Editing a nanobody against a carboxypeptidase regulatory-like domain-containing protein

The surface this nanobody covered on its target, a carboxypeptidase regulatory-like domain-containing protein from Micrococcaceae, consisted of β-strands and neighboring loops, with hydrophobic side chains set among polar and charged ones. All structures and effects on binding were computed, and none was tested experimentally.

Target sequence: MISGPEDVTMAVWGANGPIEIGANLTVRVGALSRRGESLVGRTVRVVESGGKEVARGALGEEAWPGTALLWTTIVVPVPSEPGLHSWEAHVDASTLAFSIAAVPVPAHALRVLMINTTNLENTPLPGVHVRAGHYAATTDETGRAELSVPKGTHTLHAWKQGYGRVATTMEVHADVEISLATEVLADKDPQYVREHWL

Starting nanobody: QVQLVESGGGLVQAGGSLRLSCAASGSIIKYGIVGWYRQAPGKQRELVAAIYNGDKTKYADSVKGRFTLSRDNAKNTVYLQMNSLKPEDTAVYYCNVNVSRNYWGQGTQVTVSS

Co-folded model of the target and the binder:
Amino acid sequence: MISGPEDVTMAVWGANGPIEIGANLTVRVGALSRRGESLVGRTVRVVESGGKEVARGALGEEAWPGTALLWTTIVVPVPSEPGLHSWEAHVDASTLAFSIAAVPVPAHALRVLMINTTNLENTPLPGVHVRAGHYAATTDETGRAELSVPKGTHTLHAWKQGYGRVATTMEVHADVEISLATEVLADKDPQYVREHWL
Amino acid sequence: QVQLVESGGGLVQAGGSLRLSCAASGSIIKYGIVGWYRQAPGKQRELVAAIYNGDKTKYADSVKGRFTLSRDNAKNTVYLQMNSLKPEDTAVYYCNVNVSRNYWGQGTQVTVSS
């Protein structure tokens, strides 16, 4: 007997946090019949965004402690495209969406030298926060920071309290070395402040 | 081993022009802070002009309006166009690229006669 879409209550857990492409993700799928029917051994399918089944399992005989959900473990491949994916778990006609955050594997060093160019001094600038997406580092006493980033296009941001913000876009195909300059913000210069706001 | 090779220096009369070139043997111009320094006899080396991120240029006050700095990333080359030259511009001019360390050329002499 196949249950209708509202006859099964579902839960999915273990799909937490970003996971690197090329890995597998272990999730758990739990289900409970609202009509009191036994769901023991009932098929659980995991379906990707395009409707293709990527994994399946069968509900076990024991409920998850503290619940009435029969459950099973499903191992799914991480999607190969970076970003947030909405997949579905299916038990009979019931479905439950869940999210997978797929992230690229960092493969290359991005080495940054920050230079303070105030008064044309061109001196190393420590304490600068450097970021490419969620990859981040802070410059050391020699003005240097290193990020480990995946291949591809990155926008590198650099900022420090009291200094002009810097952004540059770059393609990373191998390890990269880059120097960026900033200077102390001019006090009482509204035009400078407006021009450097992002 | 990356090398910087300057060219275009020489002797010129006051009011004249010169164009300095600096060719890099590696792809360090694109992501580096690039520019020119000069050193007159008995003086400290001083910054003349530099190109920073976003092709922002800065010039020493003594050369503003007379010198123009540019780069060609495809040719790994930096140029300094020097117009309205004065005797006080006489110096050895050094190409500089700072990308993870400072790279320096060997220098090119510019002499401006009265």

Numbering runs sequentially along each chain, not by an antibody scheme. Every residue cited above 110 belongs to the target, and the rest to the binder.

At the start, the binder's CDR1 (Y31, I33) and CDR3 (N98, V99, S100) met the target strand around E177 and S179, while CDR2 (Y52, N53, K58) reached T117, A181 and E183. Each round edited the working design, the best so far.

1. Predicted affinity after N53→W and S100→N was greatly reduced. N53 had rested against target L180 and hydrogen-bonded to the A181 backbone, while S100 had bonded to R144 and E177. The variant had no reliable pose. Tryptophan may have been too bulky for asparagine's place, though either edit could have been responsible.

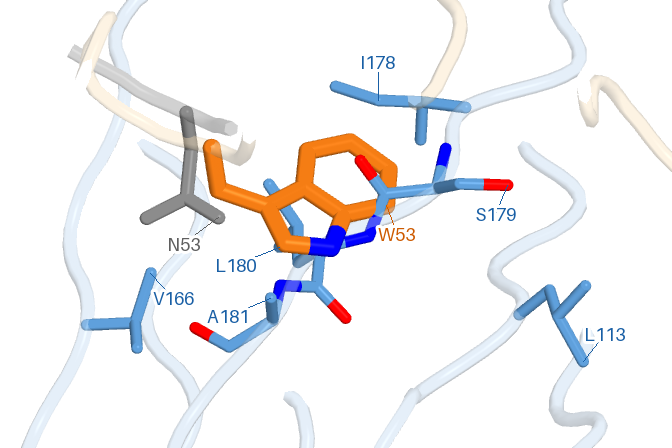
N53→W, overlaid on the earlier pose near target L180 and A181, with the old side chain gray, the new one orange and target residues blue. The close-ups each come from a single predicted structure, whose polar contacts are dashed; the text counts only contacts that most of the models share.

2. The Y52→I and V99→T variant probably sank below the working design in predicted affinity. Y52 had covered target T117 and A181 and hydrogen-bonded to N122, whereas isoleucine reached only A181. T99 added bonds to E177 and the strand backbone, which apparently did not make up for the lost ring.

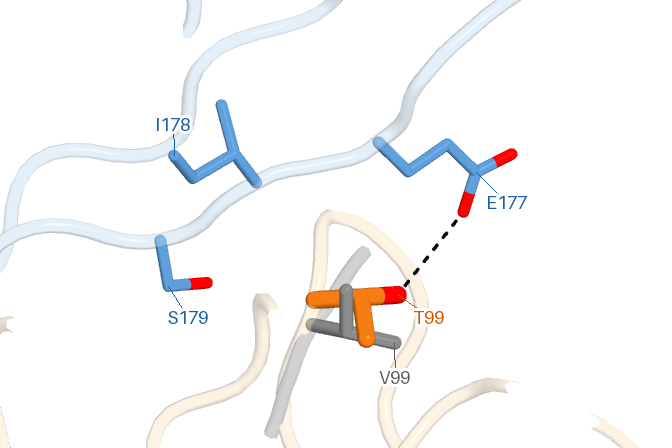
V99→T beside target E177, I178 and S179.

3. The binder received K56→N and N98→R, and the predicted outcome was an improvement. R98 kept the backbone bond to target S179, lay against L113 and I115, and bonded to the N122 backbone. Arginine suits such a site, with a greasy stem for packing and a tip that donates hydrogen bonds. Position 56 had no lasting contact either way, so R98 was the likelier cause. Both edits were carried forward.

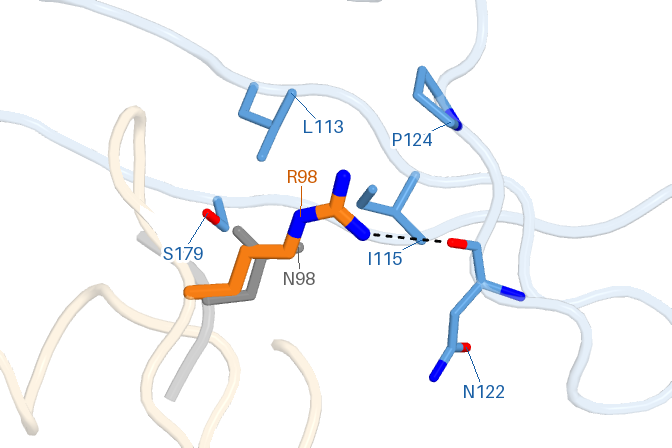
N98→R among target L113, I115, N122 and S179.

4. Modeled affinity after G32→Y and G54→I improved. Glycine 32 had only grazed target S179, but tyrosine laid a ring against E177, and neighboring I33 gained a backbone bond to S179. I54 merely brushed T168. The additions seemed to outweigh the loss of Y31's contact with V176 and Y52's with N122. Both edits joined the working design.

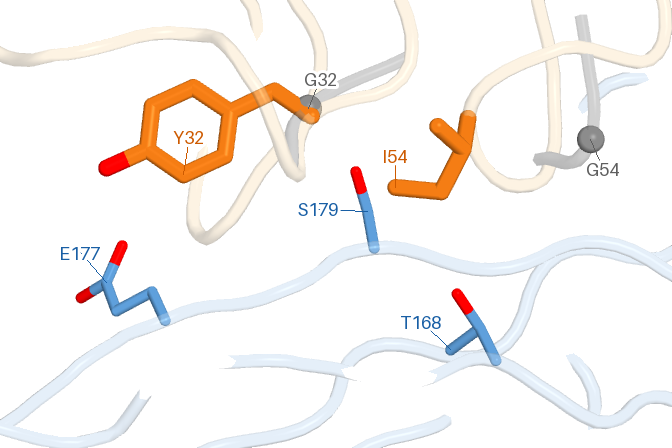
G32→Y and G54→I near target T168, E177 and S179.

5. The Y31→F and I33→D variant's predicted affinity fell far below the working design's, and its pose was uncertain. Y31 had lain on target M170 and I178 and bonded to the E171 backbone, and I33 had covered I115. Phenylalanine lacks tyrosine's hydroxyl, and aspartate would put a charge against a hydrophobic side chain, so both were plausible liabilities.

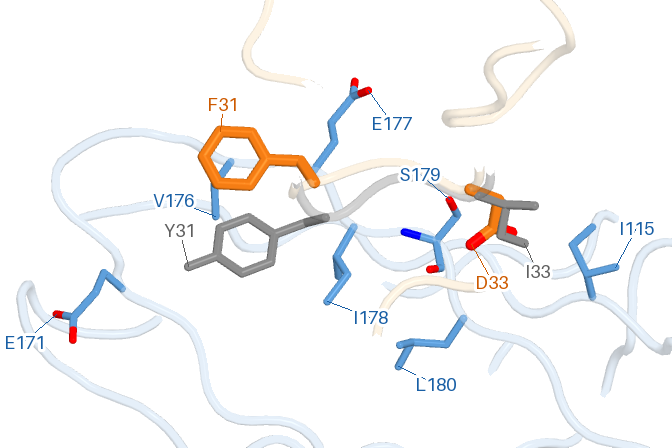
Y31→F and I33→D, overlaid on the earlier pose near target I115, E171 and I178.

6. With Y32→S and Y52→R, the computed outcome was a steep decline. The two rings had covered target E177 on one side and T117 and A181 on the other. No dependable pose emerged, perhaps because neither small serine nor flexible arginine offered a comparable flat surface.

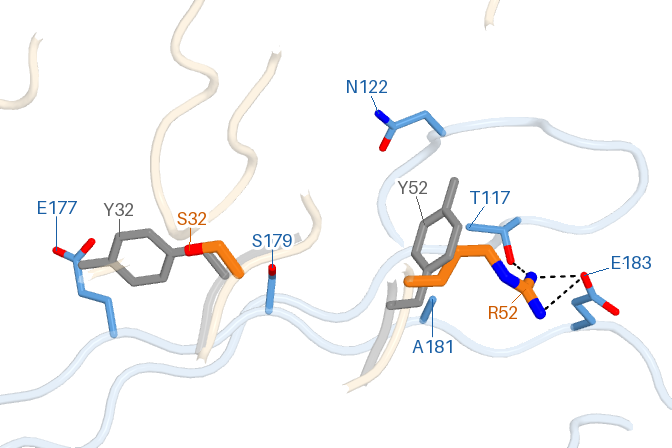
Y32→S and Y52→R near target T117, E177 and A181.

7. Expected affinity after N53→V and R98→E dropped sharply, and the model could not place the binder with confidence. Valine has no polar side chain to bond with the target's A181 backbone. Glutamate is shorter than arginine and accepts hydrogen bonds, making it an unlikely substitute at the N122 backbone.

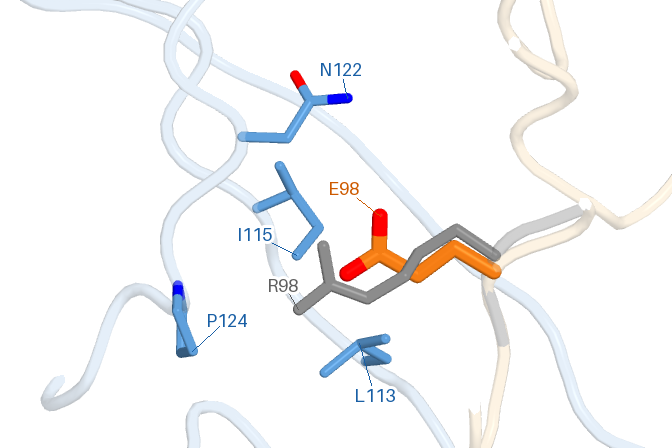
R98→E near target L113, I115 and N122.

8. Y52→I and V99→T, tried again on the current working design, probably lowered predicted affinity. I52 again kept target A181 and lost T117, while T99 now only skimmed L113 and E177. Extra packing by Y31, I54 and R98 did not compensate. The pair had now lost on two backgrounds, although the repeat could not separate its members.

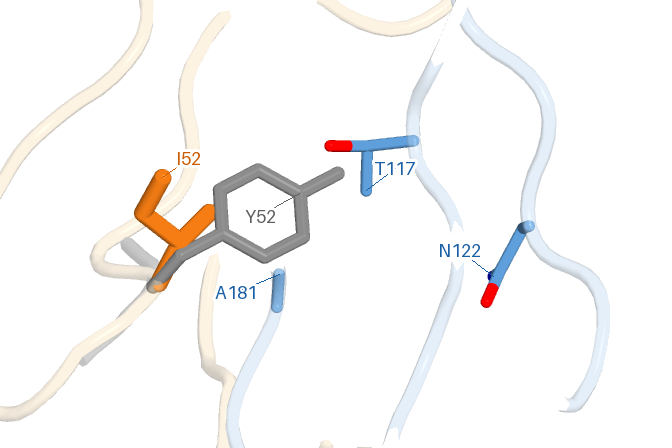
Y52→I near target T117, N122 and A181.

9. The reversions Y32→G and R98→N brought a large predicted decline. Packing against target E177 and L113 disappeared from these positions, as did bonds from R98 to N122, Y31 to E171 and I33 to S179. Since N56 and I54 remained, the earlier gains probably depended on Y32, R98 or both.

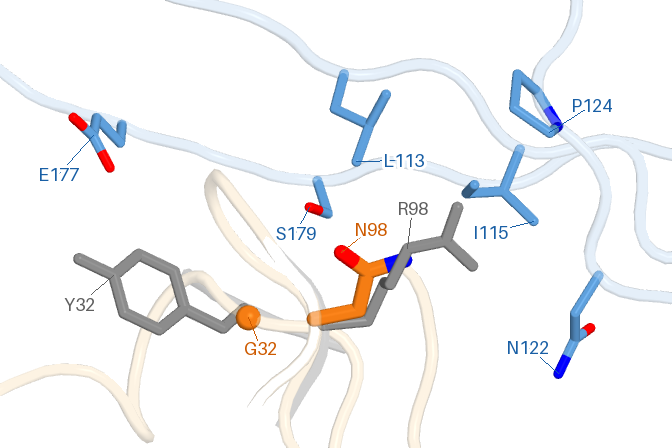
Y32→G and R98→N near target L113, N122 and E177.

10. Predicted affinity after N53→V and K58→Q was much reduced, with no trustworthy pose. N53 had nestled against target V166 and L180 while bonding to A181, and K58 had formed a salt bridge with E183. Valine cannot make that side-chain bond, nor neutral glutamine the bridge, so two polar anchors were presumably lost together.

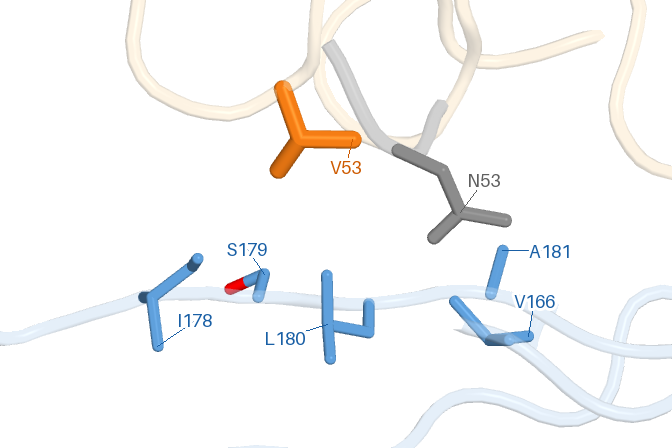
N53→V near target V166, L180 and A181.

11. The Y31→L and Y32→Q variant sank far below the working design in modeled affinity. L31 kept target I178 and the backbone pairing with S179 but lost M170 and E171. Q32 exchanged ring packing for hydrogen bonds to E177 and S179. Exposed polar groups already bond to water, which may explain why new bonds were poor compensation for two rings.

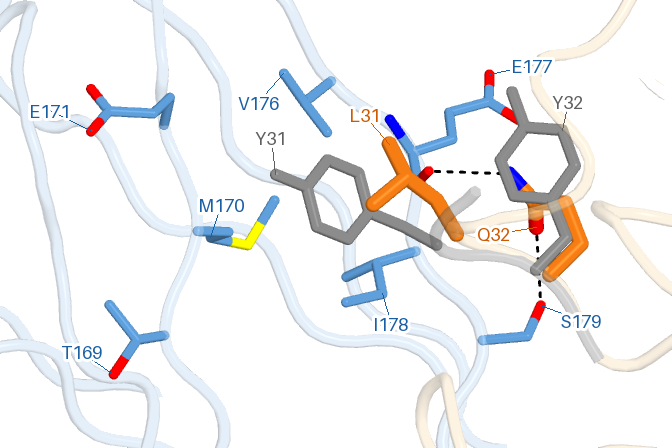
Y31→L and Y32→Q near target M170, E171, E177 and S179.

12. The edits Y32→F and S100→R led to a predicted decline. F32 still lay against target E177. R100 kept the backbone bond to R144 but brought its own positive charge close to that arginine. Repulsion was the more evident explanation, though a role for the missing tyrosine hydroxyl could not be excluded.

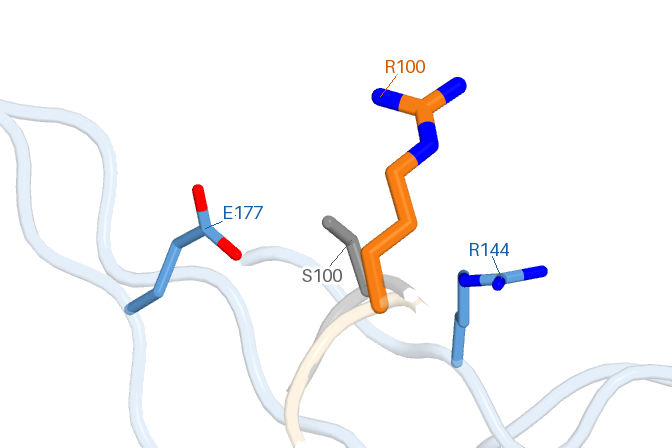
S100→R beside target R144 and E177.

13. Computed affinity after Y32→S and Y52→T was greatly reduced, and no convincing pose remained. Both replacements kept a hydroxyl but discarded the ring that had met target E177 or T117 and A181. Together with round 6, this suggested that bulk mattered at one or both sites, although the shared serine might alone explain both results.

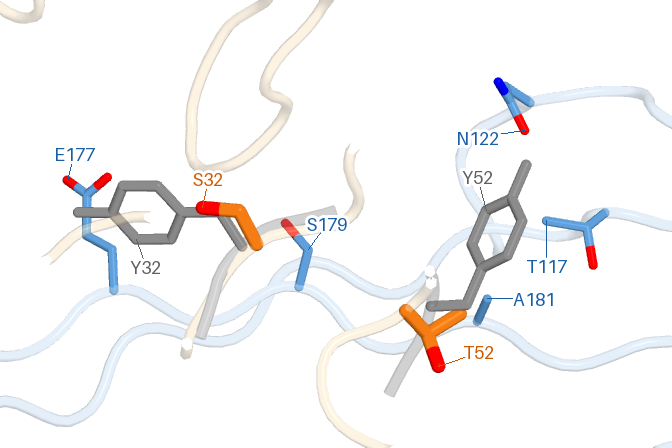
Y32→S and Y52→T near target T117, E177 and A181.

14. The I33→T and R98→V variant's expected affinity fell well below the working design's, a large loss. T33 added a hydrogen bond to target S179 but let go of I115. V98 touched I115 instead, yet gave up L113 and the N122 backbone. The shorter side chains seemed unable to span this patch.

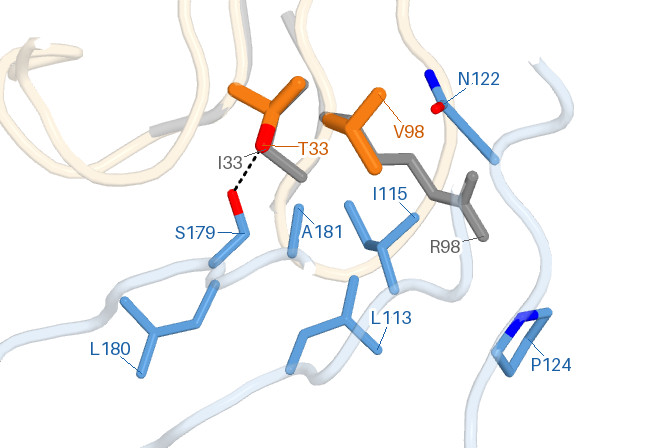
I33→T and R98→V near target L113, I115, N122 and S179.

15. For I33→M and N53→I, the predicted outcome was a severe decline, without a credible pose. Methionine retained the hydrophobic character that had suited target I115, while isoleucine could not replace asparagine's bond to A181. Every replacement of N53 had now coincided with loss of the pose, pointing to that residue, although each came with a second edit.

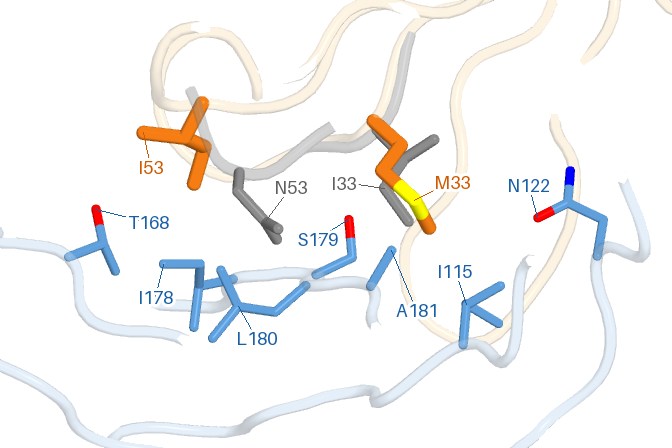
I33→M and N53→I, overlaid on the earlier pose near target I115, L180 and A181.

16. Modeled affinity after Y32→Q and R98→F was reduced. Q32 again bonded to target E177 and S179. F98 leaned on I115 and N122 but lacked R98's hydrogen bonds, and those from I33 to S179 and framework Y37 to N122 also vanished. A large hydrophobic group may have filled arginine's packing role without its polar one.

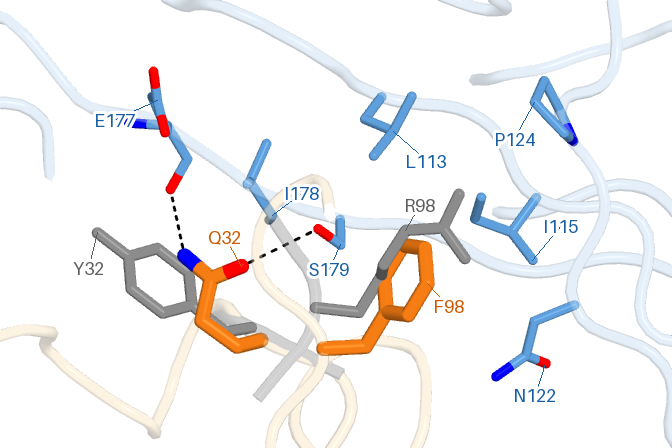
Y32→Q and R98→F near target I115, N122, E177 and S179.

17. The Y32→R and S100→Y variant's predicted affinity dropped far below the working design's. R32 formed a salt bridge with target E177, and Y100 packed against R111, R144 and E177. The only listed loss beyond Y32's ring was I33's backbone bond to S179, so the contacts did not readily explain so large a fall.

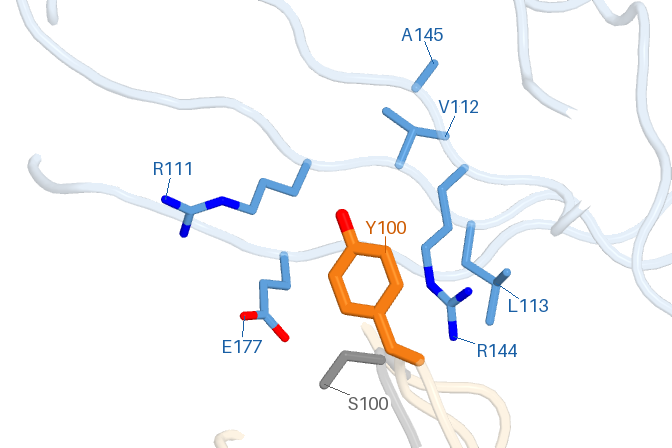
S100→Y near target R111, R144 and E177.

The best design was the one from round 4, carrying G32→Y, G54→I, K56→N and N98→R. Its predicted binding was far better than the starting nanobody's, with moderate confidence in the modeled interface.

Final nanobody: QVQLVESGGGLVQAGGSLRLSCAASGSIIKYYIVGWYRQAPGKQRELVAAIYNIDNTKYADSVKGRFTLSRDNAKNTVYLQMNSLKPEDTAVYYCNVRVSRNYWGQGTQVTVSS

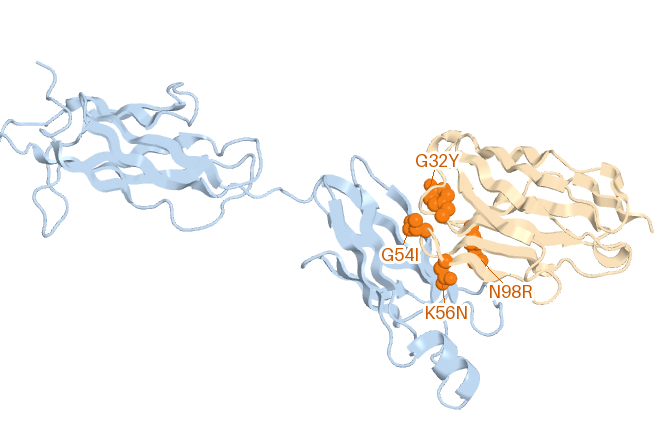
The final complex, with the target pale blue, the binder pale orange and side chains that differ from the start as orange spheres.

Because edits came in pairs, each position's preference remains an inference. The predictions favored a binder that held the target strand at S179 through backbone bonds from positions 31, 33 and 98, with substantial packing around it. That meant tyrosine at 31 over M170 and I178, an aromatic ring at 32 against E177, hydrophobic isoleucine at 33 on I115, and tyrosine at 52 across T117 and A181. They also favored three well-placed polar side chains: arginine at 98 reaching over L113 to the N122 backbone, asparagine at 53 for the A181 backbone, and lysine at 58 for E183. Valine at 99 and small serine at 100 completed the interface, while 54 and 56 made little contact.

The predictions argued against hydrophobic replacements at 53, shorter side chains at 98, a charge at 33, and bulk or positive charge beside target R144. Trading rings or hydrophobic packing for extra hydrogen bonds or a salt bridge repeatedly accompanied weaker predicted binding.